# Designing a minibinder for YtxJ

The target is the bacillithiol system redox-active protein YtxJ.

Target sequence: MKTLTRINTIEQLNDGIALSSEAPLLLFKHSTRCPISAHAYKEVSAYLQDSPADEVNYSIIYVVEDRSVSLEAADRLGVRHESPQVILVKNGTPVWHTSHSQITSSGLSSVLSES

Starting binder sequence: SEEEEEIAFILEDLKRAIRSQVEFELRKRGAEKDRKVRKELYRKLLAKYAAPLRKLGEERDLALLKEWVEEVVQ

All structures and binding effects described here are computed predictions, not measurements.

1. Problem: What happens when the starting binder, our first parent sequence, receives Glu5→Gly and Asp13→Thr in helix 1? Solution: Predicted affinity falls sharply. In the parent, Glu5 makes a backbone hydrogen bond with target Arg67, and Asp13 hydrogen-bonds to target His81. The variant cannot be placed reliably on the target. Glycine may loosen the helix and threonine may miss the histidine, but their effects cannot be separated.

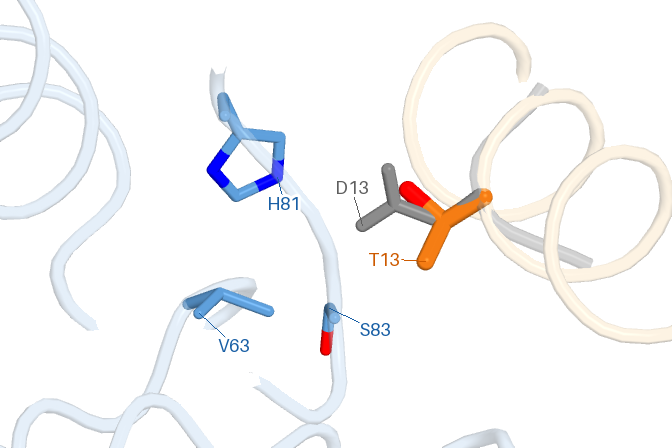
Asp13→Thr, overlaid on the parent's pose, with the old side chain gray, the new one orange and target Val63, His81 and Ser83 blue. These views use one predicted model apiece and draw its polar contacts as dashes; the text follows the consensus of the predictions, so the two can differ.

2. Problem: How does Ala17→Trp in helix 1 fare alongside Asp61→Glu in helix 3? Solution: The modelled interface deteriorates. Ala17 rests against target Ile36, while Asp61 only grazes target Arg33. Tryptophan may be too bulky here, though with paired changes and no dependable structure, that remains a guess.

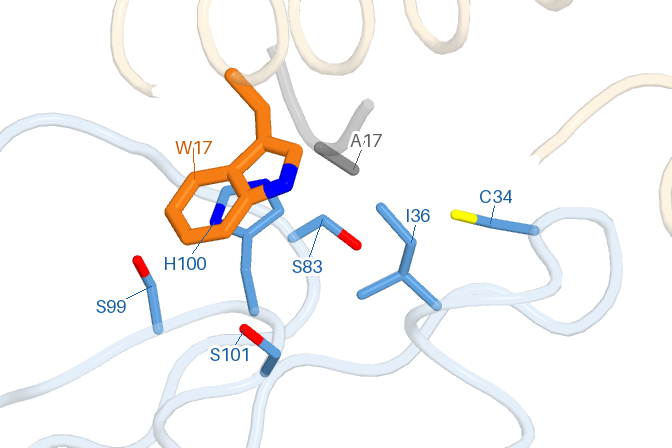
Ala17→Trp beside target Cys34, Ile36, Ser83 and His100.

3. Problem: What does Pro52→Phe do in helix 2? Solution: Predicted affinity rises greatly, and this design becomes the parent sequence. Proline scarcely reaches target Pro35, whereas phenylalanine lies across Arg33, Cys34 and Pro35. The ring probably buries more nonpolar surface, and removing proline may also steady the helix. Elsewhere, binder Glu6 meets target Val64, and binder Ala17 leaves target Ile36.

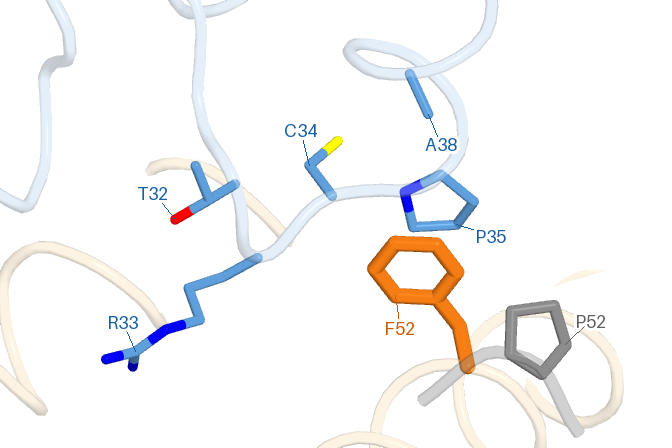
Pro52→Phe with target Arg33, Cys34, Pro35 and Ala38.

4. Problem: Does removing a hydroxyl from helix 2, through Tyr49→Phe, matter? Solution: The modelled interface improves markedly, and the change is carried forward. Both rings contact target Cys34, Pro35 and Ile36, so the gain may come from sparing a polar group the cost of burial on this nonpolar patch. Binder Ala17, Lys48 and Leu53 also gain contacts with target Ile36, Pro35 and Arg33, respectively, while Glu6 loses target Val64.

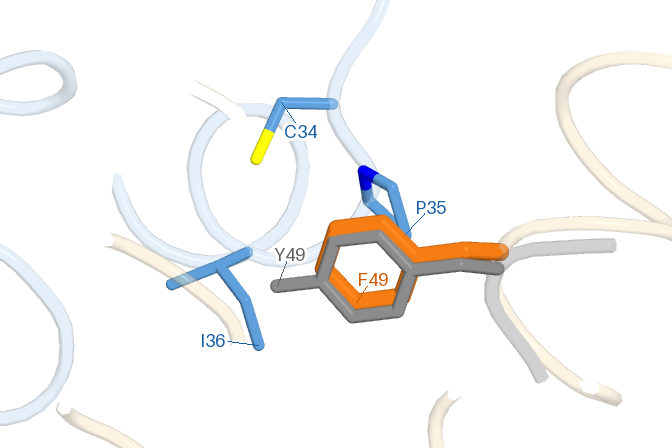
Tyr49→Phe next to target Cys34, Pro35 and Ile36.

5. Problem: What follows from Glu6→Tyr in helix 1? Solution: Predicted affinity falls. Glutamate only brushes target Arg67, while tyrosine hydrogen-bonds to target Arg33 and leans on Val64. However, binder Glu2 loses its salt bridge to target Arg67, and Ala17 parts from target Ile36. These losses may outweigh the new contacts.

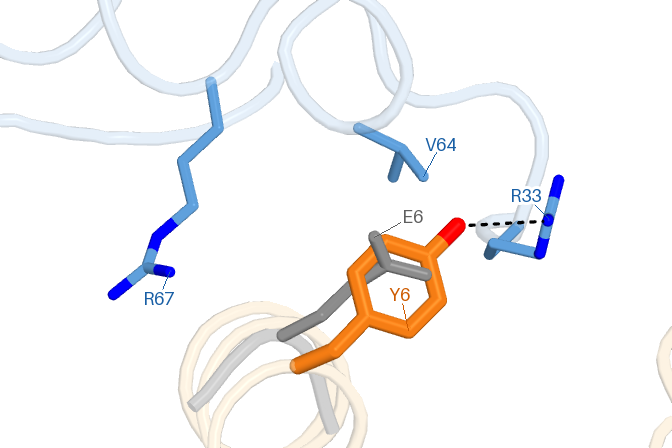
Glu6→Tyr among target Arg33, Val64 and Arg67.

6. Problem: How does helix 1 respond to Asp13→Leu? Solution: The modelled interface deteriorates severely, leaving no trustworthy bound arrangement. Leucine branches much as aspartate does, but its side chain cannot hydrogen-bond to target His81. Because this change comes alone, it suggests that the site needs a polar partner.

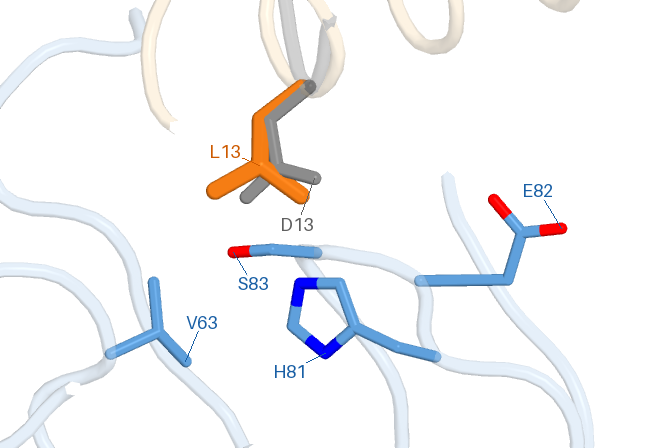
Asp13→Leu, overlaid on the parent's pose, near target Val63, His81, Glu82 and Ser83.

7. Problem: What is the effect of Leu56→Gln in helix 2? Solution: Predicted affinity holds about level, and the parent sequence stays. Leucine's contact with target Arg33 gives way to a hydrogen bond to the backbone of target Thr32, and binder Leu53 also loses Arg33. The polar gain appears to balance the lost packing.

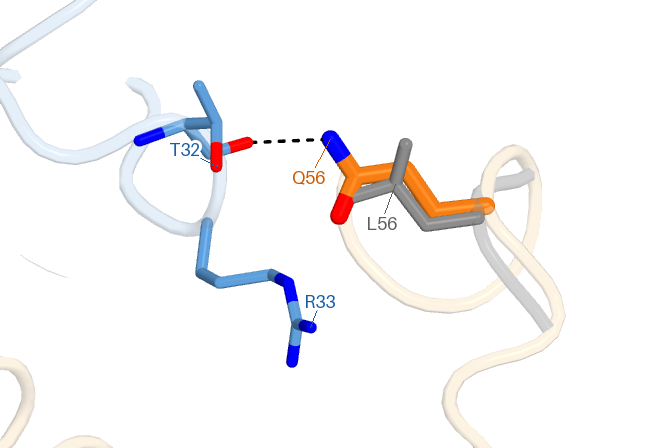
Leu56→Gln beside target Thr32 and Arg33.

8. Problem: What does a larger ring, Phe52→Trp, do in helix 2? Solution: The modelled interface is about as good as before, so phenylalanine remains. Both rings cover target Arg33, Cys34, Pro35 and Ala38, and tryptophan adds a hydrogen bond to the backbone of Thr32. That bond may merely repay the cost of giving up bonds to water.

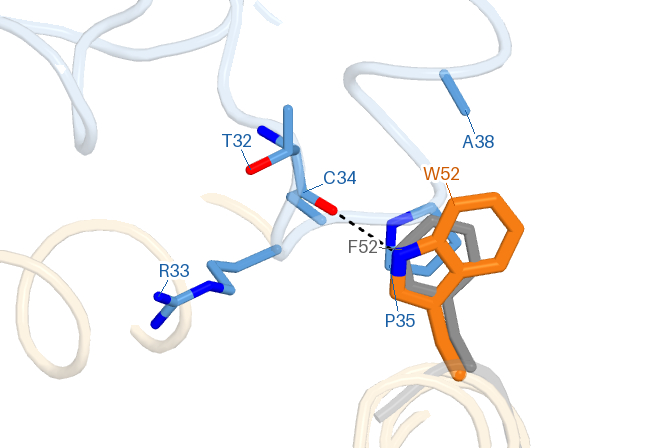
Phe52→Trp with target Thr32, Arg33, Cys34, Pro35 and Ala38.

9. Problem: How do Ile10→Leu and Leu14→Val act together in helix 1? Solution: Predicted affinity falls steeply. Position 10 still touches target Arg33 and Val64, but the shorter Val14 no longer holds target Cys34. Binder Asp13 gains target Ser83, while Glu2 loses its salt bridge and Lys48 and Leu53 lose their packing. A gap beside Cys34 is a plausible cause, although neither change is tested alone.

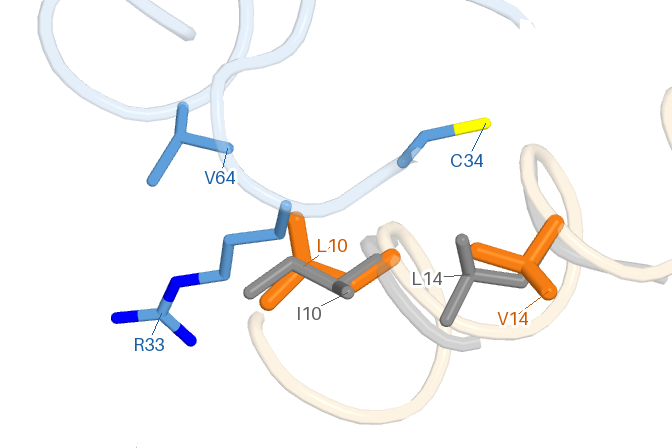
Ile10→Leu and Leu14→Val near target Arg33, Cys34 and Val64.

10. Problem: What comes of Phe49→Ile in helix 2? Solution: The modelled interface deteriorates greatly. Phenylalanine spans target Cys34, Pro35 and Ile36, but isoleucine reaches only Pro35. Binder Gln21 also loses a hydrogen bond to target Ser101, and binder Lys48 and Leu53 lose their contacts. Being nonpolar seems insufficient here without the ring's shape and reach.

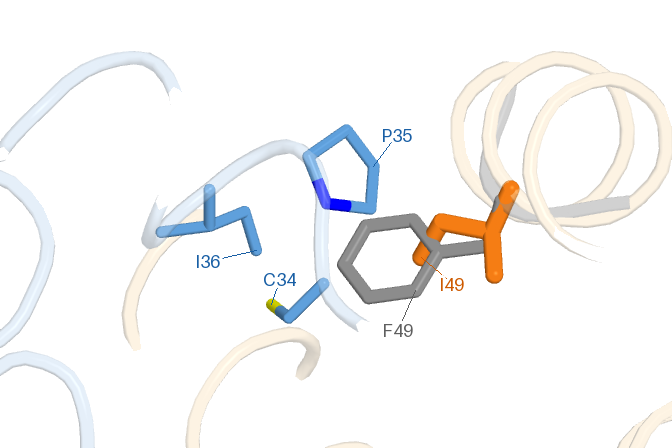
Phe49→Ile beside target Cys34, Pro35 and Ile36.

11. Problem: What happens with Lys48→Ile in helix 2 and Asp61→Leu in helix 3? Solution: Predicted affinity rises, and both changes enter the parent sequence. Isoleucine touches target Pro35 as lysine does, and may suit that nonpolar ring better. Leu61 has no lasting target contact, where aspartate skims target Arg33, and binder Ala17 slips from target Ile36. The contacts do not clearly explain the gain or show which change supplies it.

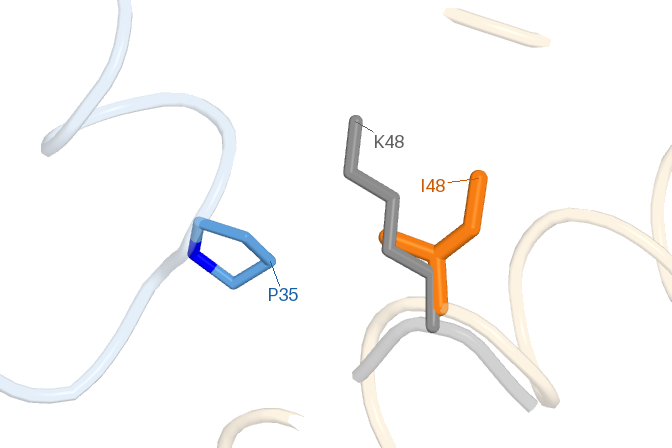
Lys48→Ile next to target Pro35.

12. Problem: How much does Phe9→Ala in helix 1 matter? Solution: Predicted affinity is essentially unchanged, and the parent keeps Phe9. The ring contacts target Val63, Arg67, Leu71 and His81, while alanine retains only Arg67. A new salt bridge from binder Asp13 to that arginine may compensate. A residue with many neighbors is not necessarily indispensable.

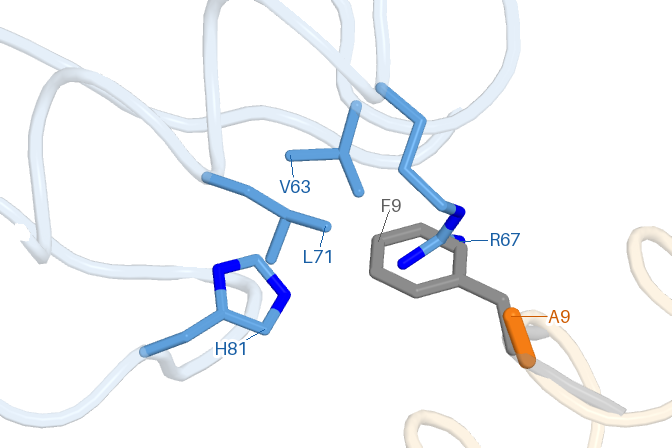
Phe9→Ala among target Val63, Arg67, Leu71 and His81.

13. Problem: What results from pairing Asp13→Ser in helix 1 with Phe52→Met in helix 2? Solution: There is a large fall in predicted affinity, and the binder's placement becomes uncertain. Serine may be too short to reach target His81, and flexible methionine may cover target Arg33, Cys34, Pro35 and Ala38 less well than a ring. Either change, or both, could be responsible.

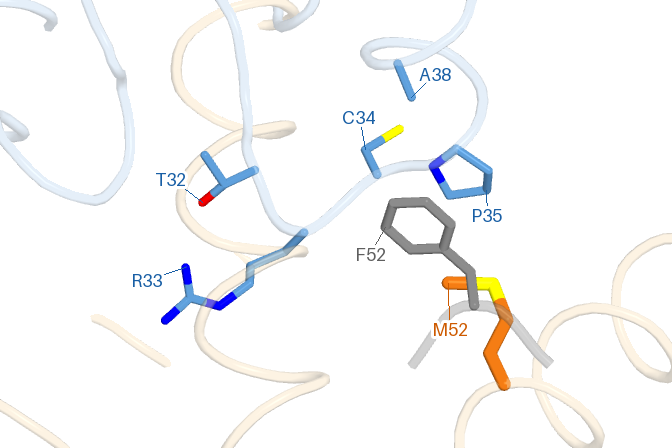
Phe52→Met, overlaid on the parent's pose, with target Arg33, Cys34, Pro35 and Ala38.

14. Problem: What does removing a charge with Asp13→Asn do in helix 1? Solution: The modelled interface holds steady, and aspartate is retained. Asparagine has nearly the same shape and preserves the hydrogen bond to target His81. This suggests that a well-placed bonding group matters more here than negative charge.

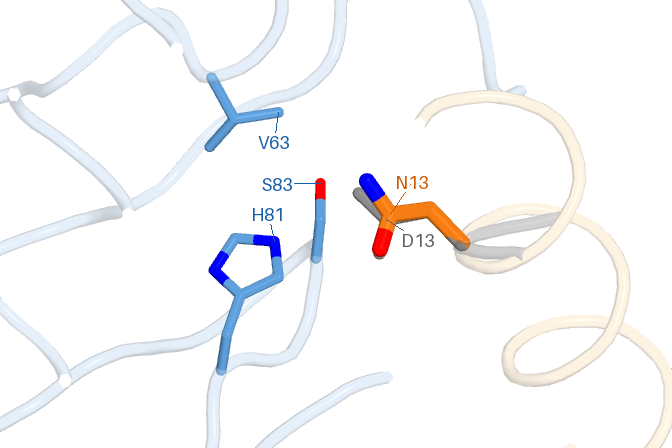
Asp13→Asn near target Val63, His81 and Ser83.

15. Problem: How does Phe49→Trp fare in helix 2? Solution: Predicted affinity falls a long way. Tryptophan keeps target Pro35 and Ile36 but loses Cys34, while binder Asp13 gains a hydrogen bond to target Ser83. The larger ring probably cannot settle where phenylalanine does, and its polar NH may be unwelcome too.

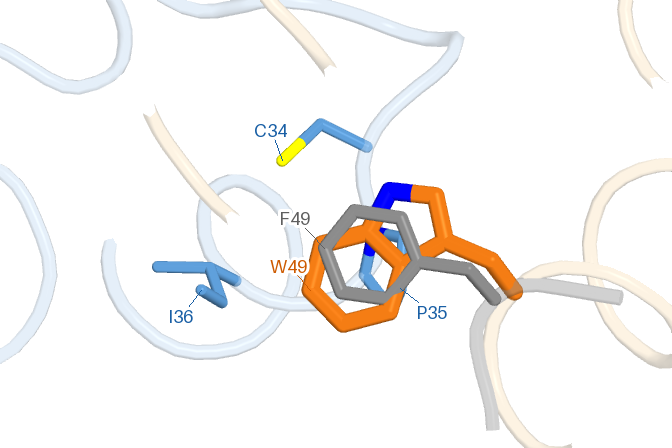
Phe49→Trp with target Cys34, Pro35 and Ile36.

16. Problem: What is the result of Ala17→Gln in helix 1? Solution: The modelled interface deteriorates sharply. Alanine sits just within reach of target Cys34, Ile36, Ser83 and His100. Glutamine presses against Cys34 and Ser83 and hydrogen-bonds to that serine's backbone and side chain, and binder Asp13 bonds to it as well. The added contacts do not explain the loss, though crowding or burial of the amide might.

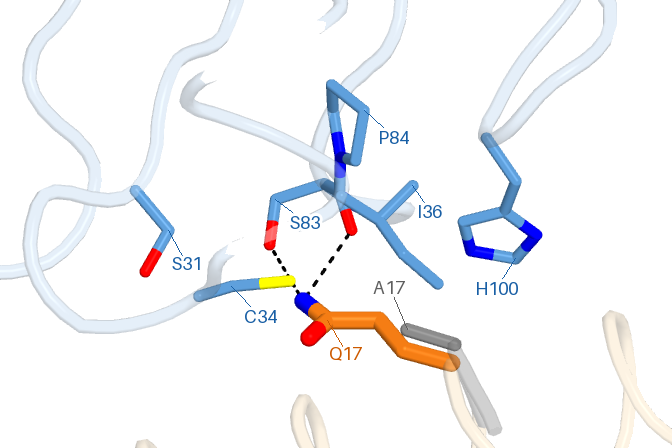
Ala17→Gln among target Cys34, Ile36, Ser83 and His100.

17. Problem: What do Glu2→Gln and Asp13→Leu do together in helix 1? Solution: Predicted affinity falls heavily, and no reliable complex emerges. Glutamine lacks the charge for Glu2's salt bridge to target Arg67, and leucine cannot reproduce Asp13's hydrogen bond to target His81. Asp13→Leu alone is very damaging in design 6, so it may suffice here, leaving the role of Glu2 unresolved.

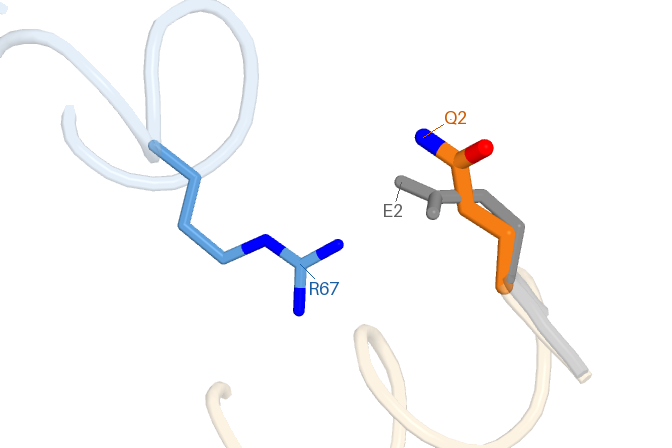
Glu2→Gln, overlaid on the parent's pose, beside target Arg67.

The best design overall is design 11, which carries Lys48→Ile, Tyr49→Phe, Pro52→Phe and Asp61→Leu. Its interface is modelled with confidence, and its predicted affinity is far above that of the starting binder.

Final sequence: SEEEEEIAFILEDLKRAIRSQVEFELRKRGAEKDRKVRKELYRKLLAIFAAFLRKLGEERLLALLKEWVEEVVQ

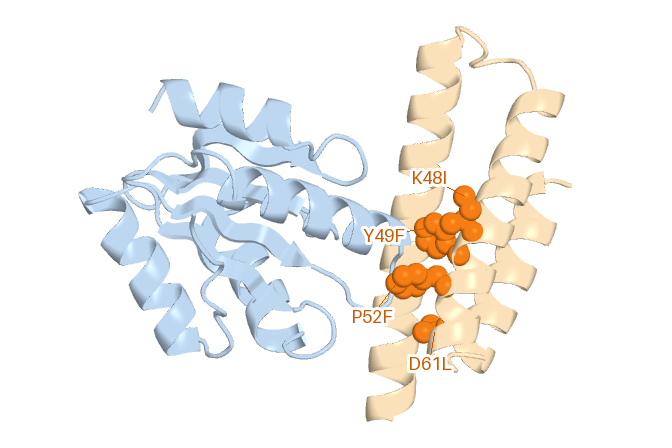
The final complex, with the target pale blue, the binder pale orange and side chains that differ from the start as orange spheres.

So what does YtxJ want from a binder? The predictions favor nonpolar cover from helix 2 over the target stretch from Arg33 to Ile36. Binder position 49 strongly prefers phenylalanine to tyrosine, isoleucine or tryptophan, while position 52 accepts either phenylalanine or tryptophan. Ile48 and Leu61 are favored as a pair, and position 56 tolerates leucine or glutamine.

On helix 1, the predictions favor aspartate or asparagine at position 13 to hydrogen-bond with target His81, a small residue at 17, and keeping the combination of Ile10 and Leu14. The ring at position 9 appears dispensable. They argue against leucine at 13, bulky side chains at 17 and tyrosine at 6, and against assuming that an extra hydrogen bond will raise predicted affinity.